The surface of the target covered by the binder is mostly nonpolar, formed by a helix and neighboring strands, with charged and polar groups at its margins. The target is a 3-hydroxylacyl-ACP dehydratase from Alphaproteobacteria, and the sequence shown may be one domain of it.

Target sequence: MLDRAGIAARIPHAGAMVLLDTVVASDGTTIHARTDSHRRPDNPLRRDGRLHAIAGSEYGAQAAAVHGPLQAGAHAVAQPGMVVSVRELNWTRARLDDIDGPLDVHATCLLATRQQLAYAFTLAHAGTTLVEGEVGIILS

The helical part of the site runs from Ile54 to Ala65 and the main strand from Gly81 to Arg87. Leu117 and Ile137 to Leu139 add further nonpolar surface, while Arg47, His52 and Trp91 lie in loops. The binder is a minibinder of 83 residues.

Starting design: MKKTVKEALKELYEKGLIDSVEDDGPYVSKKKKSEELIDLLMEYMKEGVPMDAKTAYYLMLEYIEKNGRINLEDYEFILPIPF

This is the structural model for those sequences.
């Protein structure tokens, strides 16, 4: 289990923009992270005090970003990059910030090269899927 | 082929779609945007104009709400990466 400090050390995000709190489990193709950051007032993706489900794409992107370094070893750090696609995006409710309990973020690697990542992701609460989609990332 | 934020704002100002090139209002403002402005901002994002994550995701949302689509099967977005 990796804590928030360990996540922050492996990705280029800083401060409140580190959206994941723990890595619960990971293997060569999947990562399971958990977070309460949707409930934090300082979440940078809030607009008008609310966190919209579309921000779930960033949660998926950060799970993808930390997954590679976890597989590569204790001191590996993700390359900087850009989210360049969001595909198959669906949500069952528009609002995330009022969910009273942790979110589970699952991501599955579909493609990983030196220059590109593609991951499928879900955000769930208490076993119920709230947001799902695919993110494409270009690494610099 | 990437267009900078400043180049995009200048073009929007010259087209009469925004009032100032020194205000990033169309990218971050929640003021009601004209349909033409939403479409142009989306086109800039697709062409790689850098945007912060909040701006990009909420522009995507405004586009979905305008067009009535909640699944973005056919869209690729270039988003500023906080990472």
């Amino acid at each position: 289990m990796l804590d928030r400090a360990g996540i922050a050390a492996r990705i280029p995000h800083a401060g409140a923009m580190v959206l994941l709190d723990t890595v619960v489990a990971s293997d060569g193709t999947t990562i399971h992270a958990r977070t309460d950051s949707h409930r934090r007032p300082d979440n940078p993706l809030r607009r008008d005090g609310r966190l919209h489900a579309i921000a779930g794409s960033e949660y998926g992107a950060q799970a993808a970003a930390v997954h590679g370094p976890l597989q590569a070893g204790a001191h590996a750090v993700a390359q900087p990059g850009m989210v360049v696609s969001v595909r198959e995006l669906n949500w069952t409710r528009a609002r995330l910030d009022d969910i009273d309990g942790p979110l589970d973020v699952h991501a599955t690697c579909l493609l990983a090269t030196r220059q590109q990542l593609a991951y499928a992701f879900t955000l769930a609460h208490a076993g119920t899927t709230l947001v799902e989609g695919e993110v494409g990332i270009i690494l610099s | 082929m990437k267009k900078t934020v400043k180049e995009a704002l200048k073009e929007l100002y010259e087209k009469g779609l925004i009032d100032s090139v020194e205000d990033d209002g169309p990218y971050v403002s929640k003021k009601k945007k004209s349909e033409e402005l939403i479409d142009l901002l989306m086109e800039y994002m697709k062409e790689g104009v850098p945007m912060d994550a909040k701006t990009a995701y909420y522009l995507m949302l405004e586009y979905i709400e305008k067009n009535g689509r909640i699944n973005l099967e056919d869209y690729e977005f270039i988003l500023p990466i906080p990472f």

In this design, helix 3 of the binder lay against the target's helix and the Arg47 loop. Binder Tyr57 met target Glu58, Tyr58 met Arg47 and His52, and Glu62 formed a salt bridge with Arg47. At the binder's C-terminus, Phe83 packed among target Pro12, His13, Ala65, Val83 and Ile137. All structures and outcomes described here were computed; no binder was made or tested, and every effect on binding is a prediction.

## Met42→Arg/Ile70→Asp/Pro80→Leu

With Met42→Arg/Ile70→Asp/Pro80→Leu installed, the binder was predicted to prove superior to the starting design. Met42, in helix 2, had made no steady contact with the target. Arg42 hydrogen-bonded to the backbone of target Gln115 and Leu139 and packed on Gln115 and Ile138. Asp70 made no steady contact, and Leu80 only grazed Met82, Val83 and Val84. The polar reach of arginine probably suited the exposed backbone there, although the three mutations were not separated. This variant became the best design so far.

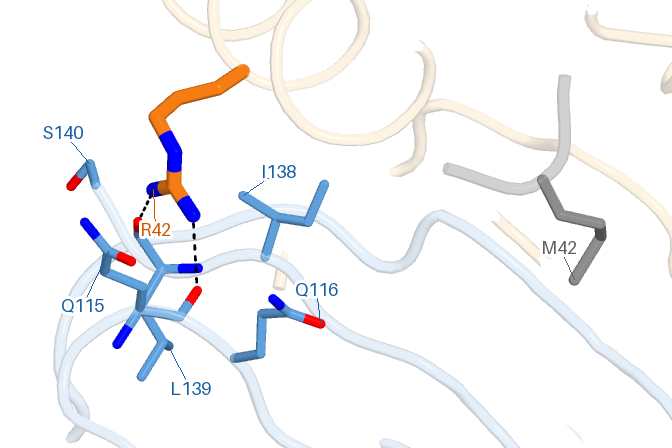
Met42→Arg, with the old binder laid onto the new pose (old side chain gray, new one orange, target residues blue), near target Gln115, Gln116, Ile138, Leu139 and Ser140. In every panel, a dashed line is a polar contact in that particular model; some don't hold up in repeat predictions, and the text doesn't count them.

## Leu61→Ile/Leu79→Tyr/Phe83→His

It was through Leu61→Ile/Leu79→Tyr/Phe83→His that the binder was modified, and its predicted affinity for the target fell sharply. Leu61 had packed on target His52, Ile54 and Trp91, and Leu79 on Val86. Phe83 had by now settled among Ala64, Ala65, Gly81, Met82, Val83, Leu117, Ile137 and Leu139. The model gave no reliable placement for the variant, so its new contacts could not be read. Histidine is more polar than phenylalanine and may have suited that nonpolar pocket poorly, but any of the three could be responsible. The best design so far was retained.

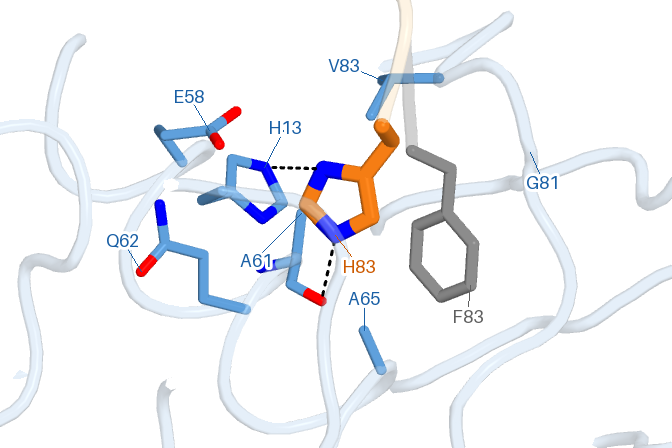
Phe83→His beside target His13, Glu58, Ala61, Gln62, Ala65, Gly81 and Val83.

## Arg69→Val/Leu80→Ile/Phe83→Tyr

Arg69→Val/Leu80→Ile/Phe83→Tyr was predicted to disfavor complex formation strongly. Arg69, in a loop, had hydrogen-bonded to target Asn90 and to the backbone of Trp91; Val69 made no steady contact. Ile80 packed on Met82. Tyr83 moved toward Pro12, His13 and Ala61 and hydrogen-bonded to Glu58, leaving the surface formed by Leu117, Ile137 and Leu139. Binder Lys54 also lost its contacts with Arg46 and Arg47. These losses agree with the direction of the result but do not establish its size or its source. None of the mutations was kept.

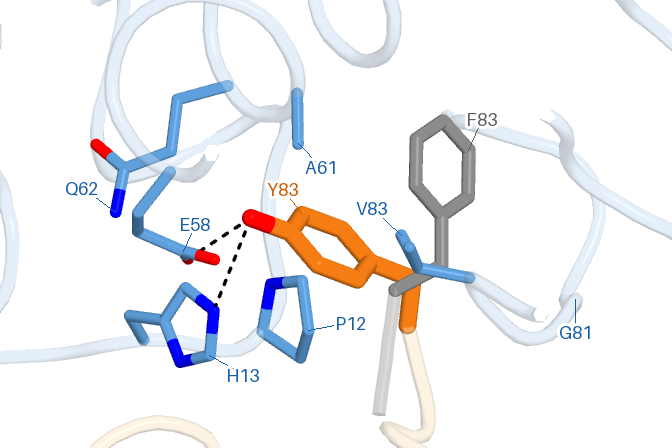
Phe83→Tyr with target Pro12, His13, Glu58, Ala61, Gln62, Gly81 and Val83.

## Tyr58→Asp

Next to the best design so far, the Tyr58→Asp variant was predicted to bind the target about equally well. Tyr58, in helix 3, had hydrogen-bonded to the backbone of target Leu45 and His52 and packed on Arg47, His52 and Ile54. Asp58 kept only the packing on Arg47. Elsewhere, binder Glu65 gained a salt bridge with Arg47, and Leu72 packed on Trp91. A negative charge near Arg47 may have offset part of what the aromatic ring had supplied. The tie brought no replacement of the best design.

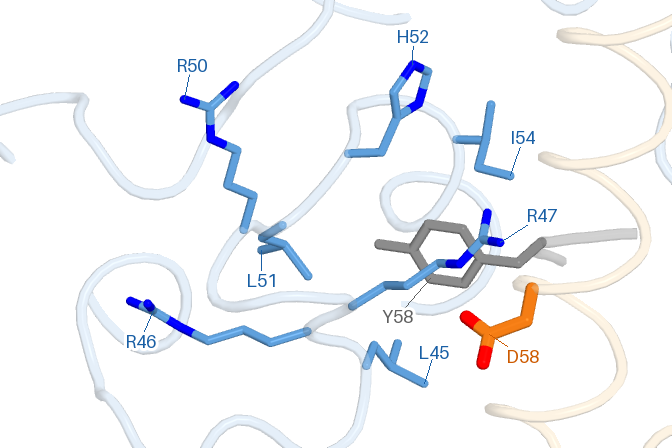
Tyr58→Asp near target Leu45, Arg46, Arg47, Arg50, Leu51, His52 and Ile54.

## Ala53→Lys/Leu79→Val/Leu80→Ala

With Ala53→Lys/Leu79→Val/Leu80→Ala installed, the binder was predicted to prove inferior to the best design so far. Lys53 formed a salt bridge with target Glu58, where Ala53 had made only slight contact. Val79 kept the backbone pairing with Val84 but no longer packed on Val86, and Ala80 packed on Met82. Farther away, binder Met45 lost Leu139, and Phe83 lost Ala64 and Met82. The new salt bridge evidently did not compensate for the combined changes, whose separate effects remain unknown. The earlier design stood.

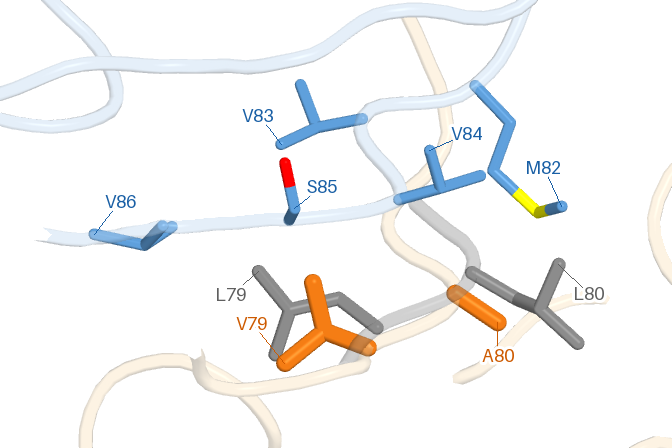
Leu79→Val and Leu80→Ala along target Met82, Val83, Val84, Ser85 and Val86.

## Leu41→Pro/Phe77→Trp/Leu79→Ile

It was through Leu41→Pro/Phe77→Trp/Leu79→Ile that the binder was modified, and its predicted affinity fell far below that of the best design so far. Leu41, in helix 2, had packed on target Val84 and Ile138. Phe77, in strand 2, had paired through its backbone with Val86, as Leu79 had with Val84. No dependable pose emerged. Proline commonly disrupts helices, which may have contributed, but the other two mutations cannot be excluded. All three were set aside.

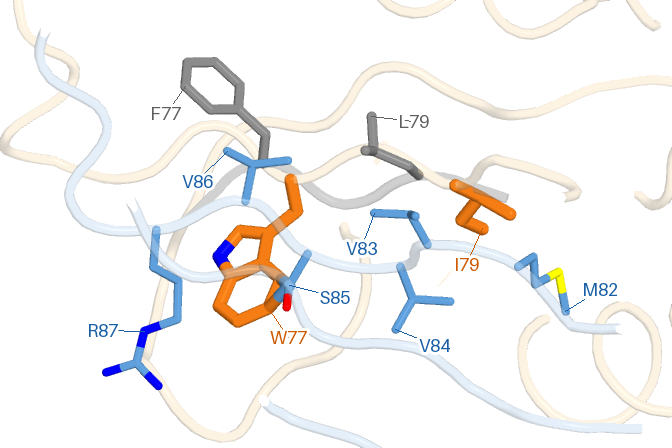
Leu79→Ile and Phe77→Trp facing target Met82, Val83, Val84, Ser85, Val86 and Arg87.

## Lys33→Glu/Glu76→Ala/Phe83→Tyr

Lys33→Glu/Glu76→Ala/Phe83→Tyr was predicted to disfavor complex formation. Glu33 gained a hydrogen bond to target Ser85 and a salt bridge with Arg87, whereas Lys33 had only grazed Ser85. Ala76 gave up Glu76's hydrogen bond to Ser85 but still packed on Arg87. Tyr83 again turned toward His13, Glu58 and Ala61, away from Leu117, Ile137 and Leu139. The loss of nonpolar packing at Tyr83 may have outweighed the charged gain, though the mutations were not tested apart here. The best design so far did not change.

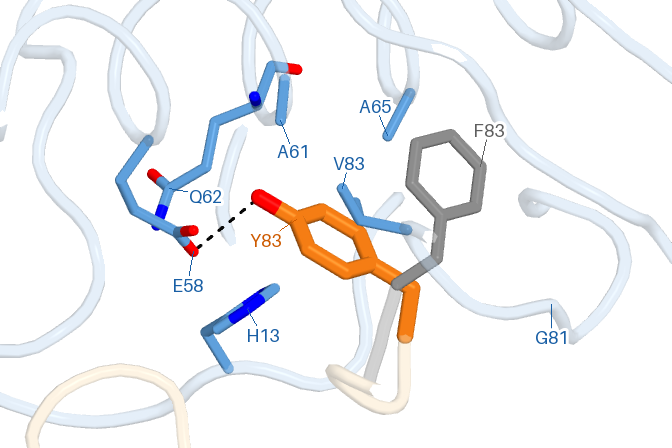
Phe83→Tyr with target His13, Glu58, Ala61, Gln62, Ala65, Gly81 and Val83.

## Ala53→Leu/Phe77→Asn/Leu79→Ser

Next to the best design so far, the Ala53→Leu/Phe77→Asn/Leu79→Ser variant was predicted to bind the target far worse. Ala53 had lightly touched target Met17, Leu45 and Glu58. Phe77 and Leu79 had supplied backbone pairing along the target strand, and Leu79 had also packed on Val86. The variant's position on the target was too uncertain for its contacts to be compared. Two nonpolar side chains had become polar, a plausible but unproven source of the loss. Nothing was carried forward.

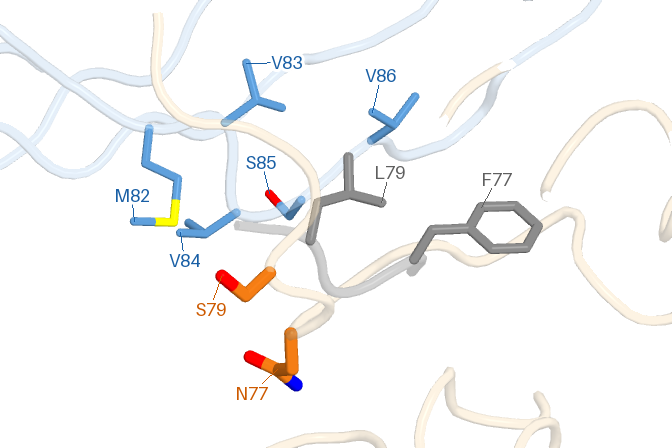
Leu79→Ser and Phe77→Asn beside target Met82, Val83, Val84, Ser85 and Val86.

## Lys33→Gly/Met45→His/Arg69→Ile

With Lys33→Gly/Met45→His/Arg69→Ile installed, the binder was predicted to prove inferior. His45, in helix 2, still packed on target Gly81, Met82, Ile138 and Ser140 but lost Leu139. Gly33 and Ile69 made no steady contacts, so Arg69's hydrogen bonds to Asn90 and the Trp91 backbone disappeared. Binder Arg42 also lost its hydrogen bond to the backbone of Gln115. The more polar histidine may have fitted this nonpolar patch less well than methionine, but the variant does not isolate it. The best design so far was kept.

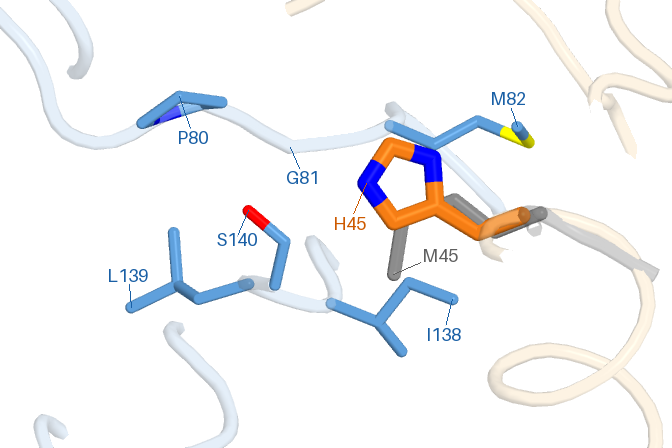
Met45→His over target Pro80, Gly81, Met82, Ile138, Leu139 and Ser140.

## Tyr58→Met/Met60→Phe/Arg69→Leu

It was through Tyr58→Met/Met60→Phe/Arg69→Leu that the binder was modified, and its predicted affinity for the target fell. Met58 only brushed Arg47, without Tyr58's hydrogen bonds to the backbone of Leu45 and His52. Phe60 stayed on target Ile54 but exchanged Val86 for Leu89. Leu69 lost the polar contacts of Arg69 and touched Trp91 weakly. Methionine and leucine cannot replace the polar groups they displaced, which may explain part of the decline. The variant was not adopted.

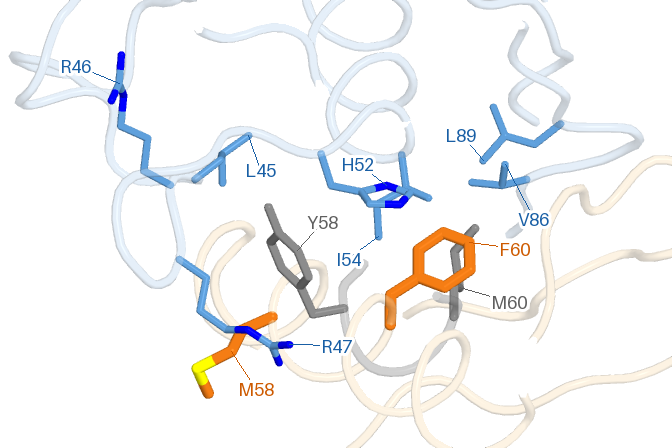
Tyr58→Met and Met60→Phe near target Leu45, Arg46, Arg47, His52, Ile54, Val86 and Leu89.

## Glu62→Leu

Glu62→Leu was predicted to disfavor complex formation strongly. Glu62, in helix 3, had formed a salt bridge with target Arg47. Leucine carries no charge and cannot form one. The model did not settle on a trustworthy pose, so the replacement's contacts are unknown. Because this was a single mutation, the predicted loss belongs to position 62; removal of the negative charge opposite Arg47 is its likeliest cause. Glu62 remained in the best design so far.

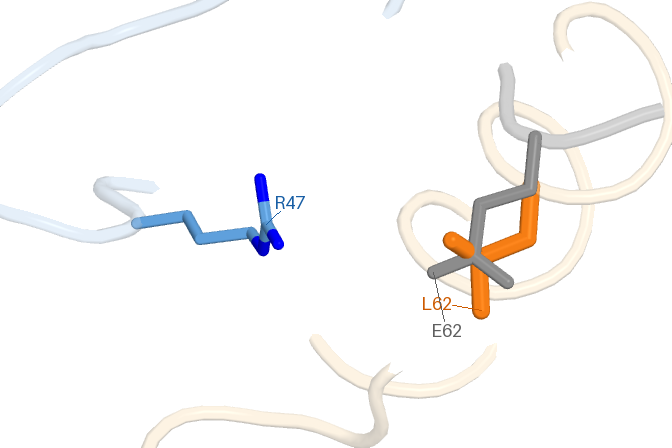
Glu62→Leu and target Arg47.

## Arg42→Lys/Tyr58→Trp/Phe77→Arg

Next to the best design so far, the Arg42→Lys/Tyr58→Trp/Phe77→Arg variant was predicted to bind the target far worse. Arg42 had bonded to the backbone of target Gln115 and Leu139, Tyr58 to that of Leu45 and His52, and Phe77 had paired with Val86 through its own backbone. The interface could not be modelled with confidence after the changes. Lysine kept the charge at position 42 and tryptophan the aromaticity at 58, so neither property alone was enough to preserve the complex. The mutation responsible cannot be identified, and all were dropped.

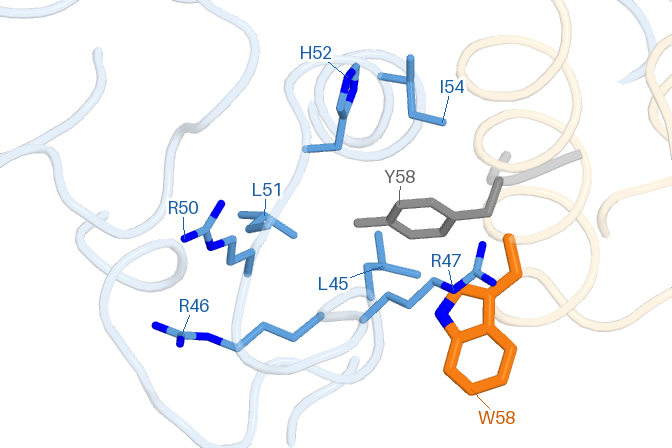
Tyr58→Trp near target Leu45, Arg46, Arg47, Arg50, Leu51, His52 and Ile54.

## Tyr57→Asn

With Tyr57→Asn installed, the binder was predicted to prove inferior to the best design so far. Tyr57, in helix 3, had packed on target Ile54, Ser57 and Glu58 and hydrogen-bonded to Glu58. Asn57 instead packed on Leu45 and Ala55 and hydrogen-bonded to the backbone of Ala55. Nearby, binder Lys54 lost its contacts with Arg46 and Arg47. The smaller, nonaromatic side chain probably could not cover the same surface. Tyr57 was retained.

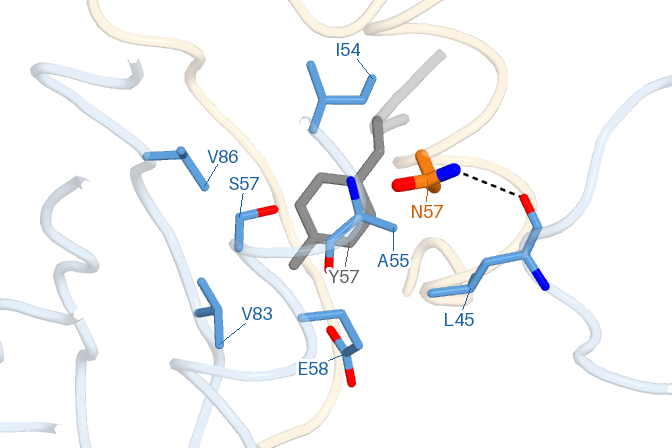
Tyr57→Asn among target Leu45, Ile54, Ala55, Ser57, Glu58, Val83 and Val86.

## Lys33→Asp/Arg42→Tyr/Arg69→Gly

It was through Lys33→Asp/Arg42→Tyr/Arg69→Gly that the binder was modified, and its predicted affinity for the target held about steady. Tyr42 kept a hydrogen bond to the backbone of Gln115 and packed on Gln115, Ile138 and Leu139. Asp33 and Gly69 made no steady contact. Even the salt bridge from binder Glu62 to Arg47 was absent from this pose. Tyrosine's combination of a polar group and an aromatic ring may have served position 42 adequately. The best design so far was not replaced.

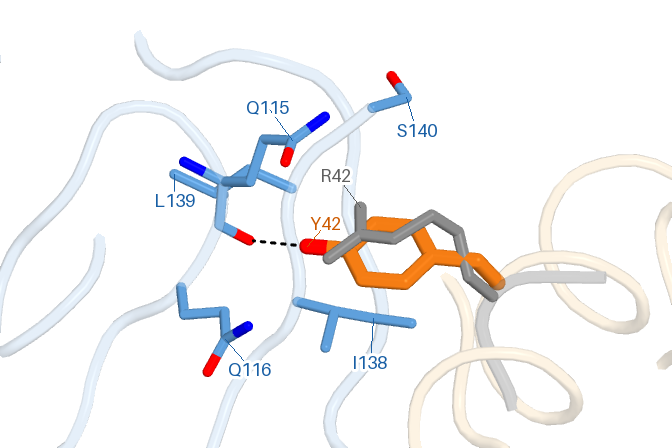
Arg42→Tyr beside target Gln115, Gln116, Ile138, Leu139 and Ser140.

## Phe83→Tyr

Phe83→Tyr was predicted to leave complex formation essentially unaffected. Alone, Tyr83 stayed on target Ala65, Gly81, Met82, Leu117, Ile137 and Leu139, and it added hydrogen bonds to the backbone of Ala64 and Ala65. The backbone pairing with Gly81 also survived. Tyrosine retained the aromatic ring, which probably preserved most of the nonpolar fit. The best design so far kept Phe83.

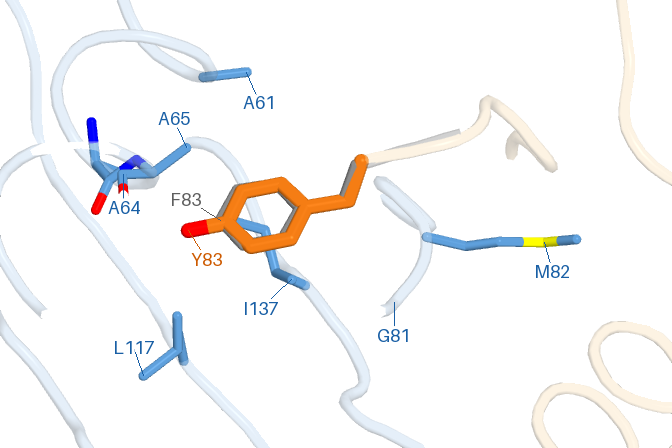
Phe83→Tyr within target Ala61, Ala64, Ala65, Gly81, Met82, Leu117 and Ile137.

## Pro50→Phe

Next to the best design so far, the Pro50→Phe variant was predicted to bind the target far better. Pro50, in a loop, had packed on target Met82, and Phe50 packed on the same residue. Binder Leu41 and Leu80 now packed on Met82 as well, although Leu41 lost Ile138. The larger aromatic side chain probably strengthened the nonpolar cluster around Met82. With Phe50 added to the three earlier mutations, this variant became the best design so far.

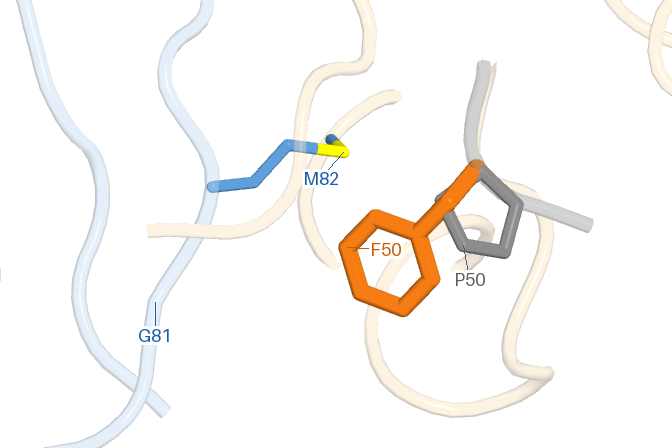
Pro50→Phe at target Gly81 and Met82.

## Leu41→Phe/Lys54→Ile/Tyr57→Phe

With Leu41→Phe/Lys54→Ile/Tyr57→Phe installed, the binder was predicted to prove inferior to the new best design. Phe41 kept target Met82 and Val84 and added Ile138. Ile54 packed on Pro44 and Leu45 but lost Lys54's hydrogen bond to the backbone of Arg46. Phe57 still packed on Ser57 and Glu58, without Tyr57's hydrogen bond to Glu58. The loss of polar contacts at 54 and 57 may have outweighed the added packing, but their shares are unresolved. Phe50 and the rest of the best design were carried on unchanged.

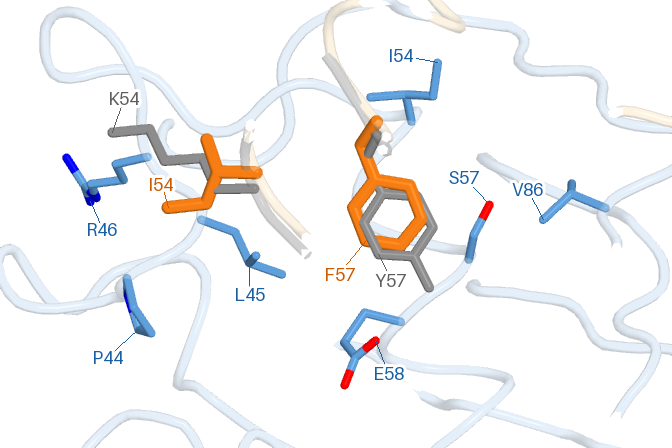
Tyr57→Phe and Lys54→Ile near target Pro44, Leu45, Arg46, Ile54, Ser57, Glu58 and Val86.

## Tyr58→Gln/Leu61→Tyr/Ile81→His

It was through Tyr58→Gln/Leu61→Tyr/Ile81→His that the binder was modified, and its predicted affinity for the target fell. Gln58 barely met Arg47 and lost the other contacts of Tyr58. Tyr61 packed on Arg47 and His52 but left Ile54 and Trp91. His81, in strand 3, kept its backbone pairing with Val83 and gained a hydrogen bond to Glu58. That gain did not offset the whole set of changes, perhaps because nonpolar packing in helix 3 had been reduced. The best design so far stayed in place.

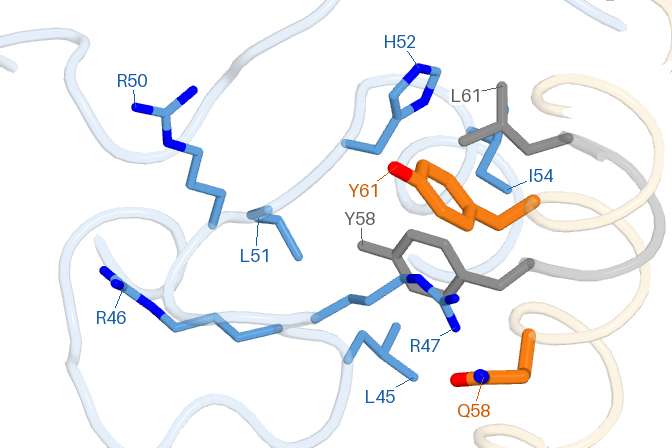
Tyr58→Gln and Leu61→Tyr near target Leu45, Arg46, Arg47, Arg50, Leu51, His52 and Ile54.

## Leu79→Ala

Leu79→Ala was predicted to leave complex formation nearly unaffected. Ala79 kept the backbone pairing with target Val84 but lost Leu79's packing on Val86, and binder Met60 no longer packed on Ile54. The retained backbone pairing may explain why so small a side chain was tolerated. Leu79 remained in the best design.

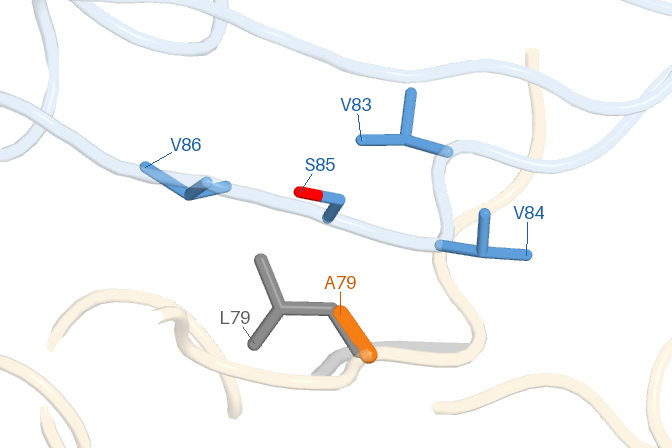
Leu79→Ala beside target Val83, Val84, Ser85 and Val86.

The overall best was therefore the Pro50→Phe variant, which also carried Met42→Arg, Ile70→Asp and Pro80→Leu. It was predicted to bind far better than the starting design.

Final design: MKKTVKEALKELYEKGLIDSVEDDGPYVSKKKKSEELIDLLREYMKEGVFMDAKTAYYLMLEYIEKNGRDNLEDYEFILLIPF

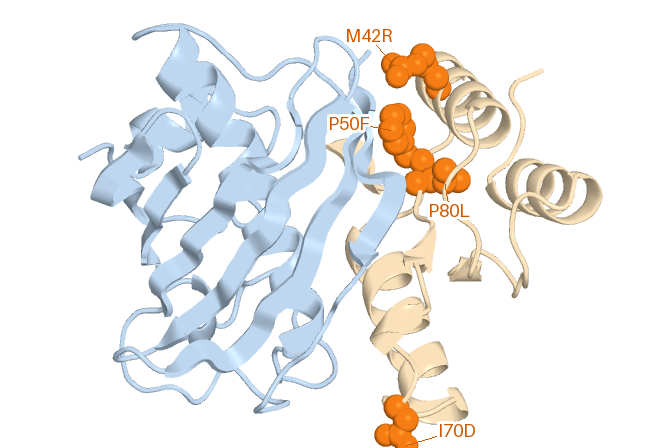
The whole final complex, with the target pale blue, the binder pale orange and the side chains that differ from the start shown as orange spheres.

## What this target wants from a binder

The predictions favored a nonpolar center with selected polar contacts around it. The clearest gain came from a large aromatic side chain at binder position 50, against target Met82. At position 83, phenylalanine suited the pocket lined by Ala65, Leu117 and Ile137; tyrosine was tolerated alone, but both combinations containing it fared worse.

In helix 3, the single mutations supported keeping Glu62 opposite Arg47 and Tyr57 against Ile54 and Glu58. Position 58 was less strict: aspartate alone held level, whereas methionine, glutamine and tryptophan appeared only in losing combinations. At position 42, a side chain able to reach the backbone of Gln115 seemed useful. Arginine arrived in an improved combination and tyrosine in a neutral one.

Backbone pairing by positions 77, 79, 81 and 83 ran along the target strand. Alanine was tolerated at 79, so the leucine side chain was not essential there. Every combination that changed Phe77 fared far worse, which advises caution without proving that position responsible. Arg69's contacts appeared dispensable in one neutral combination, despite losses in others.

The predictions therefore advise against removing the charge at 62, shrinking the aromatic residue at 57, or assuming that a new salt bridge will repay lost packing. Proline in helix 2 and polar replacements at 45 or 83 also carry risk, but those warnings rest on combined mutations and remain tentative.